The target is bacterial anthranilate synthase component II.

Target sequence: MDLSPRCKLHTALLIDNYDSFVHNLARLIRECGFQTDVRRNDALSLDAIAAMQPSHIVLSPGPCTPDDAGITLDVIRRFSGCIPLLGVCLGHQAIAQAFGARIKRATPPMHGRASLIMHDGQGIFRNIPTPFKAARYHSLAVSRDDLPDCLTISATSMDGEIMGLQHRELPVTGVQFHPESILTSHGHALLQNFLEVRPQSSV

Starting nanobody, numbered sequentially along its chain: EVQLVESGGGLVQPGRSLTLSCAASGFSIRNYILGWYRQAPGKQRELVAAINDYGPGQADSVKGRFTISRDNAKNSIYLQMNSLRPEDTALYYCAALNISRNEFYWGQGTQVTVSS

This is the structural model for those sequences.
């Protein structure tokens, strides 16, 4: 049986945290065979998201802190365990914060440079060699201090900054780097690996 | 008693080649990310090359010149260093890493000096 029509029925909802490049992220997801719906973090409610029944939710990069990211923290709290979640940059920080991690200033802050990323080869990192280059644009990072037991570090920078987190039990993943950037190798494979996580049919 | 013991360092002329070896004992290297790091005087330790089950990767500064490999049967890790330059002069460390378990095993280092 050809599953192409079923792939067209799969829609990833992107929560746009006012990110200048969110549509590059959406385009990469469409290249993986998914439809995309991009909504600002202050333009919809949790009930509207539940009614949309997206197969995946992606929390975009954005300015400022997770506390300033509209509905993003509420989306994480409401839909973790129901719908697979990926957080990118600010969205990654919001996932970590929602599960009890602290957000700190990056030292040094990263201003659009590629870094080498070391990873554990599991989850979204399967079939990806280590290290690989990834773009980083961030002044904040997730602290290693008092990291909640429910989160596992899945990737780091050369100097030990957290670059990837995975919830131990739920299909919830975050990356500090930008898979959608042309400076990131394997960004398509990373997103494809996330999109292969299946939503629960009886939410 | 986990140990990683590097060997093969020395003084070499620019443009020459050198192979570093790292013997692991007290654990199997099969389930670890394996890497080579270096530290030049007055600089921070930096990743040179690493390898997982999906293949090797290298820092840009050594791309095309250095190749990491492993031999699971000998429980050993290698770094082939070609076209050596004076800026490659450093103390080279072998490492075995499991990021999710926060396990980081380091060797004591072997000196590589590239000088004419």
């Amino acid at each position: 049986m050809d599953l192409s029509p079923r792939c067209k029925l799969h829609t990833a909802l992107l929560i746009d945290n006012y990110d200048s490049f969110v549509h590059n992220l959406a385009r990469l997801i469409r290249e993986c065979g998914f439809q995309t719906d991009v909504r600002r973090n202050d333009a919809l409610s949790l009930d509207a998201i539940a009614a949309m029944q997206p197969s995946h939710i992606v929390l975009s990069p954005g300015p400022c802190t997770p506390d300033d990211a509209g509905i993003t923290l509420d989306v994480i709290r409401r839909f973790s365990g129901c719908i697979p979640l990926l957080g990118v940059c600010l969205g990654h920080q919001a996932i970590a914060q929602a599960f009890g991690a602290r957000i700190k200033r990056a030292t040094p802050p990263m201003h659009g440079r590629a870094s080498l990323i070391m990873h554990d080869g599991q989850g979204i990192f399967r079939n990806i060699p280590t290290p690989f280059k990834a773009a980083r644009y961030h002044s904040l990072a997730v602290s290693r201090d008092d990291l909640p037991d429910c989160l596992t570090i899945s990737a780091t920078s050369m100097d030990g900054e957290i670059m990837g987190l995975q919830h131990r039990e739920l299909p919830v993943t975050g990356v500090q780097f930008h898979p959608e950037s042309i400076l990131t190798s394997h960004g398509h494979a990373l997103l494809q690996n996330f999109l292969e996580v299946r939503p629960q049919s009886s939410v | 008693e986990v140990q990683l013991v590097e060997s093969g360092g020395g003084l070499v002329q620019p443009g020459r080649s050198l192979t570093l070896s790292c013997a692991a004992s007290g654990f199997s290297i099969r389930n670890y990310i394996l890497g080579w790091y270096r530290q030049a005087p007055g600089k921070q330790r930096e990743l040179v090359a690493a390898i997982n089950d999906y293949g090797p990767g290298q820092a840009d500064s050594v791309k095309g010149r250095f190749t990491i490999s492993r031999d699971n049967a000998k429980n050993s890790i290698y770094l082939q260093m070609n076209s050596l330059r004076p800026e490659d002069t450093a103390l080279y460390y072998c490492a075995a890493l499991n990021i999710s378990r926060n396990e980081f095993y380091w060797g004591q280092g072997t000196q590589v000096t590239v000088s004419s």

Every structure and binding outcome described here is a computational prediction, and none has been measured.

## Candidate 1: N102→I

With N102→I in CDR3, the nanobody ranks far higher than the start. The asparagine only grazes target R144, whereas the isoleucine makes a backbone hydrogen bond to it and packs against target R144, I153, T156, G160 and I162. A nonpolar side chain probably suits this partly hydrophobic patch.

Elsewhere, binder N52 gains a hydrogen bond to the backbone of target H119, and binder L97 and F104 take over from A50 against target M118. Binder Y54 loses its hydrogen bond to target G121 and its contact with target N127. This candidate becomes the reference, on which further mutations are made and judged.

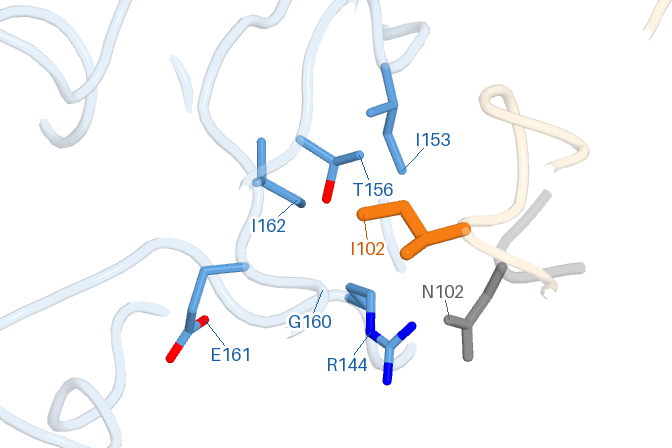
N102→I near target R144, I153, T156 and I162, with the old binder overlaid on the new pose, the old side chain gray, the new one orange and target residues blue. The close-ups each come from a single predicted structure, whose polar contacts are dashed; the description keeps to bonds found in a majority of the models.

## Candidate 2: S100→Y

S100→Y in CDR3 is predicted to be damaging. The serine lightly touches target I153, while the tyrosine rests against target D120, and binder I99 gains contact with target T156. These added contacts do not explain the decline. The reference keeps S100.

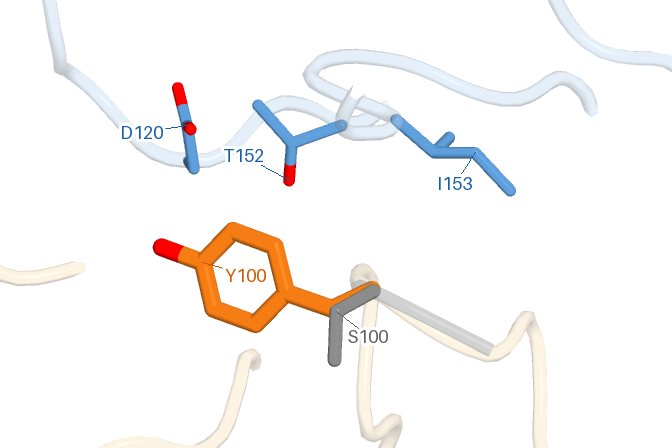
S100→Y beside target D120, T152 and I153.

## Candidate 3: G57→Y

G57→Y in CDR2 makes the nanobody far less likely to bind, by the model. The glycine forms a backbone-to-backbone hydrogen bond with target T130, which the tyrosine exchanges for packing against target P131. Binder L47 loses target M118 and M158, and binder N52 loses its hydrogen bond, although CDR3 gains contacts with target M118 and R144. The ring probably prevents the close backbone approach that glycine allows, and G57 stays.

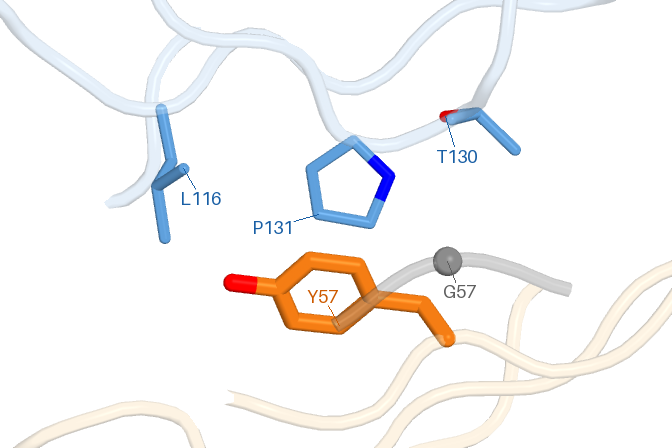
G57→Y with target L116, T130 and P131.

## Candidate 4: F104→T

The CDR3 mutation F104→T ranks far lower than the reference. The phenylalanine lies against target M118, but with threonine the model finds no reliable placement for the nanobody. Aromatic rings pair well with methionine, and a small polar residue may support neither that contact nor the shape of the loop. The mutation is dropped.

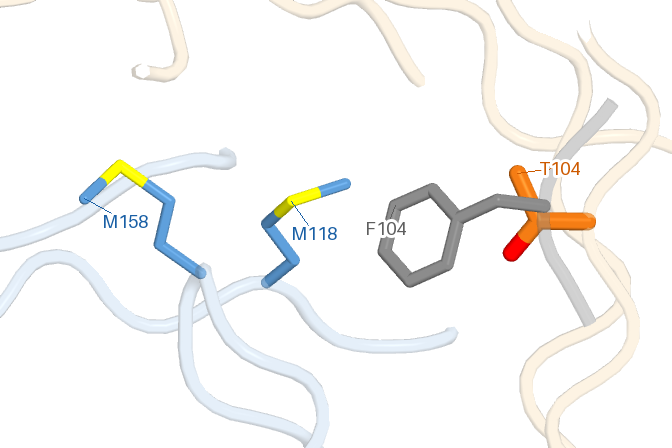
F104→T near target M118 and M158.

## Candidate 5: F104→Y

At the same position, F104→Y is predicted to be advantageous. The tyrosine only brushes target M118, while binder I99 shifts away from target H119 and onto target I153 and T156. Together with the threonine result, this suggests that the ring matters partly for how it positions CDR3. The new reference carries I102 and Y104.

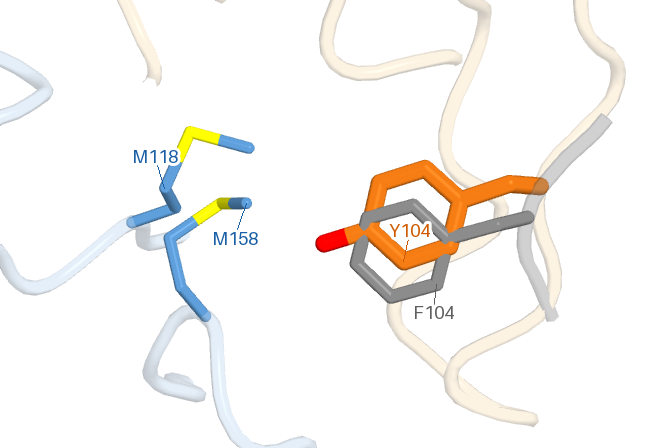
F104→Y near target M118 and M158.

## Candidate 6: G57→A + L97→I

G57→A + L97→I, in CDR2 and CDR3, is predicted to be severely damaging. In the reference, G57 hydrogen-bonds to target T130 and L97 contacts target M118; the candidate has no dependable pose to compare. An added methyl at 57 could crowd the backbone pairing, or the branching of isoleucine could disturb packing at 97, but the effects cannot be separated. Neither mutation is kept.

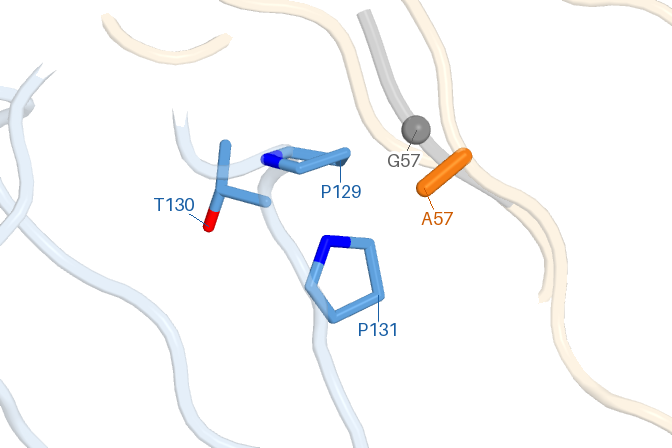
G57→A beside target P129, T130 and P131.

## Candidate 7: A50→F + N52→T

The CDR2 pair A50→F + N52→T ranks far lower. A50 sits just within reach of target M118, T130 and P131, while N52 contacts target T130 and hydrogen-bonds to the backbone of target H119. The new complex is too uncertain to assign contacts. Phenylalanine may be too large, or threonine too short to make the bond, and the reference stands.

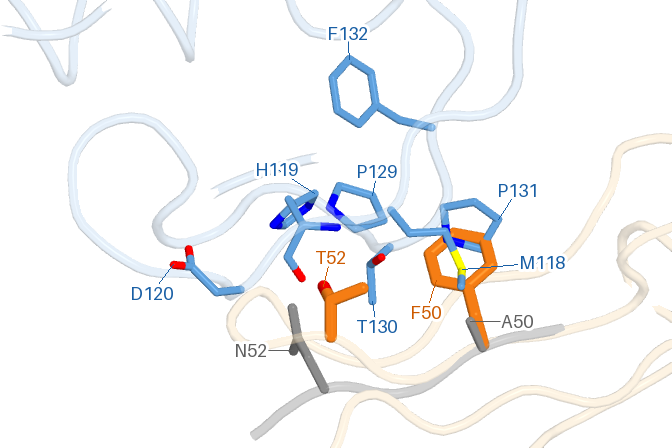
A50→F + N52→T overlaid on the earlier design's pose, near target M118, H119, T130 and P131.

## Candidate 8: G55→N + P56→Q

With G55→N + P56→Q in CDR2, the nanobody is more likely to bind, by the model. G55 scarcely reaches target T130, whereas N55 packs against target N127 and I128. Position 56 stays at the fringe of target P129 and T130. The gain may come from the asparagine's reach or from freeing the backbone of proline's constraint; neither is tested alone. Both mutations join the reference.

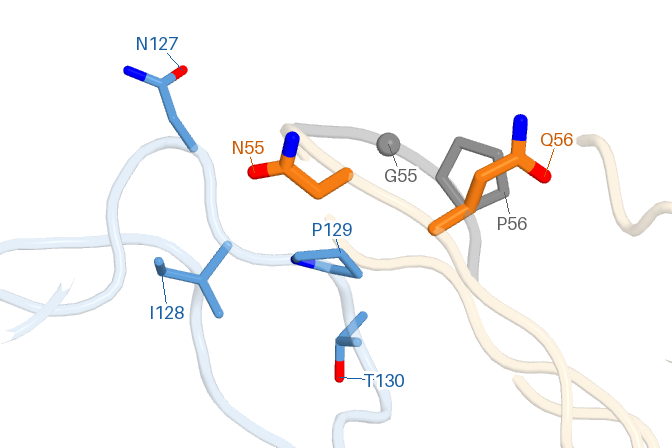
G55→N + P56→Q along target N127, I128, P129 and T130.

## Candidate 9: S100→Y

Made on the updated reference, S100→Y ranks about the same. Where serine skims target I153, tyrosine now makes only glancing contacts with target D120, Q122, T152 and I153. Its earlier penalty is absent, which suggests that a mutation's effect depends on the surrounding sequence. S100 is retained.

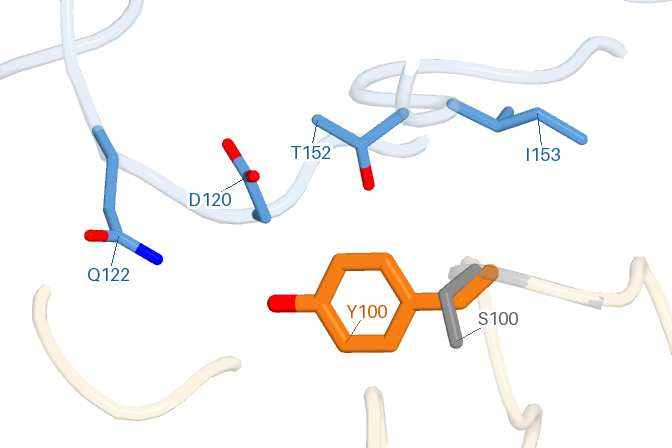
S100→Y with target D120, Q122, T152 and I153.

## Candidate 10: N52→V + I102→L

N52→V + I102→L, in CDR2 and CDR3, leaves the nanobody far less likely to bind, by the model. The valine contacts target D120, G121 and T130, but its nonpolar side chain cannot hydrogen-bond to target H119. The leucine still packs against target R144, I153 and T156, yet loses target G160 and I162 and the backbone bond to R144.

Binder Y37 and Y54 also lose contacts, while A50 and I99 gain some. Either mutation could account for the drop, and both are discarded.

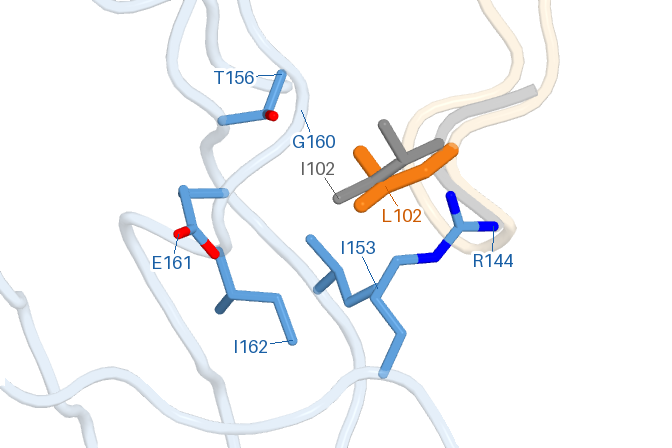
I102→L among target R144, I153, T156, G160 and I162.

## Candidate 11: Y54→N + G57→Q

The CDR2 combination Y54→N + G57→Q is predicted to be highly damaging. In the reference, Y54 covers target G121 and Q122, and G57 pairs with target T130; the candidate yields no trustworthy pose. Every candidate that replaces G57 has fallen sharply, consistent with a need for glycine, although losing the ring at 54 may contribute here. The reference is unchanged.

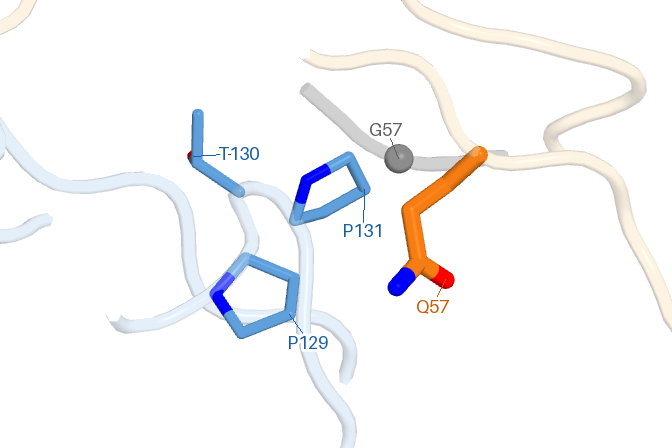
G57→Q beside target P129, T130 and P131.

## Candidate 12: S100→R

S100→R is predicted to be tolerated, with no clear gain. In place of serine's faint contact with target I153, the arginine forms a salt bridge with target D120, packs against target T152 and hydrogen-bonds to the backbone of I153. The cost of ordering and desolvating a long, charged side chain may cancel these interactions. The serine stays.

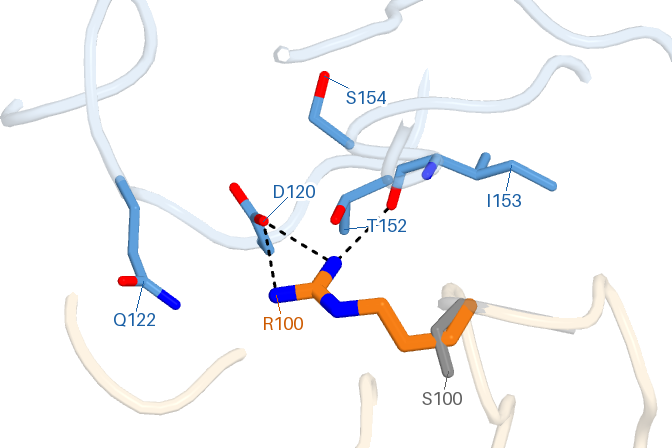
S100→R near target D120, T152 and I153.

## Candidate 13: A59→L

A59→L in CDR2 ranks level with the reference. Neither residue makes a persistent contact with the target, though binder A50 gains packing against target T130. The extra hydrophobic bulk apparently finds no partner, and it is not carried forward.

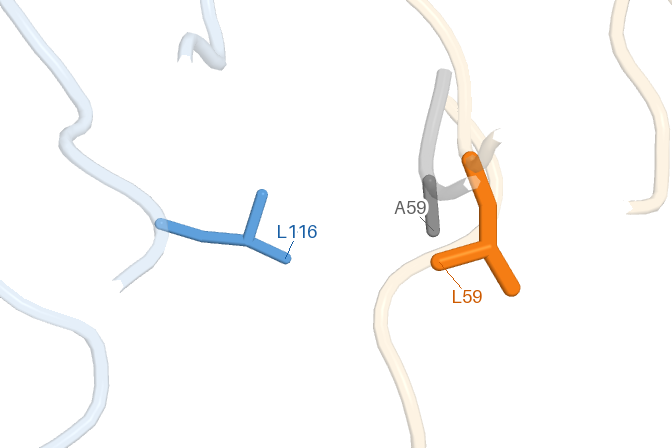
A59→L with target L116.

## Candidate 14: I51→S

After I51→S in CDR2, the nanobody is about as likely to bind as before, by the model. Both residues only graze target T130, so the interface seems to depend little on this side chain's size or polarity. The reference keeps I51.

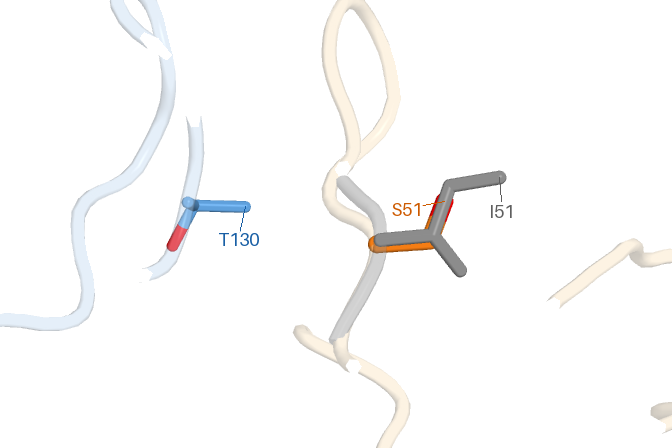
I51→S beside target T130.

## Candidate 15: R101→S

R101→S in CDR3 leaves the ranking essentially unchanged. Serine makes the same backbone hydrogen bond to target R144 as arginine. A bond made by the main chain can survive a change of side chain, which probably explains the tolerance. R101 remains.

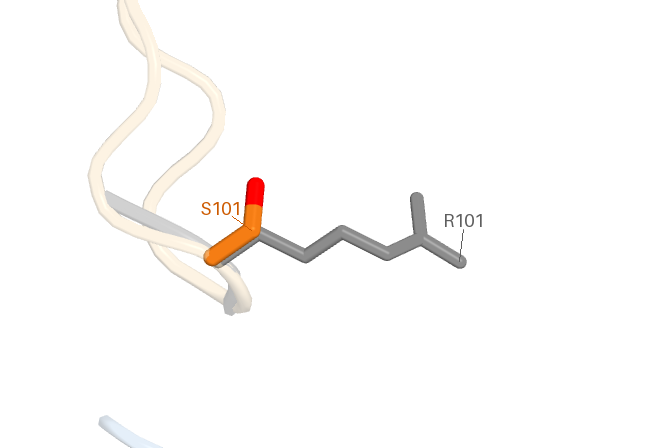
R101→S, with no target residue close enough to be drawn.

## The resulting design

Candidate 8 is the best design overall, carrying G55→N + P56→Q + N102→I + F104→Y. It ranks far higher than the start, and its interface is predicted with confidence.

Final sequence: EVQLVESGGGLVQPGRSLTLSCAASGFSIRNYILGWYRQAPGKQRELVAAINDYNQGQADSVKGRFTISRDNAKNSIYLQMNSLRPEDTALYYCAALNISRIEYYWGQGTQVTVSS

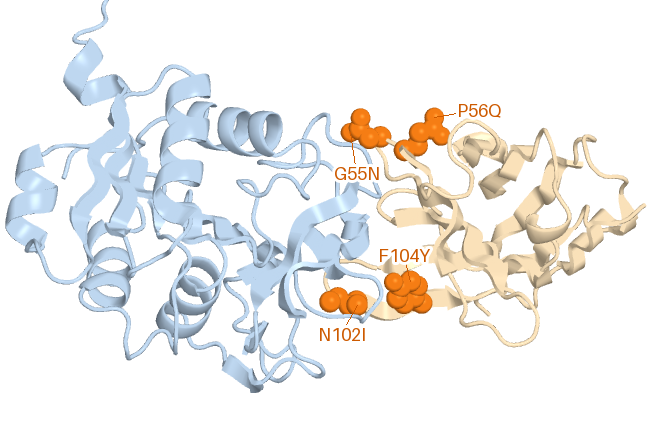
The whole final complex, with the target pale blue, the binder pale orange and side chains that differ from the start as orange spheres.

The predictions favor a binder that covers two patches with largely hydrophobic side chains. Binder I99 and I102 pack around target I153 and T156, with isoleucine at 102 giving the largest gain and making a backbone bond to target R144. Binder I33, Y37, L47 and L97 cover the surface around target M118 and M158, supported by an aromatic residue at 104, preferably tyrosine.

In CDR2, the predictions favor glycine at 57 to pair with target T130, and the N55 and Q56 combination beside target N127 to T130. The best design also keeps N52 for the backbone of target H119 and Y54 for target G121 and Q122, though neither is varied alone. Framework D60 adds a salt bridge to target K133.

The mutations tried at binder positions 51, 59, 100 and 101 offer no predicted benefit, even when they add contacts. The changes to avoid, by the model, are bulk at 57, a small polar residue in place of the ring at 104, and combinations that disturb N52, L97 or I102, however conservative they look.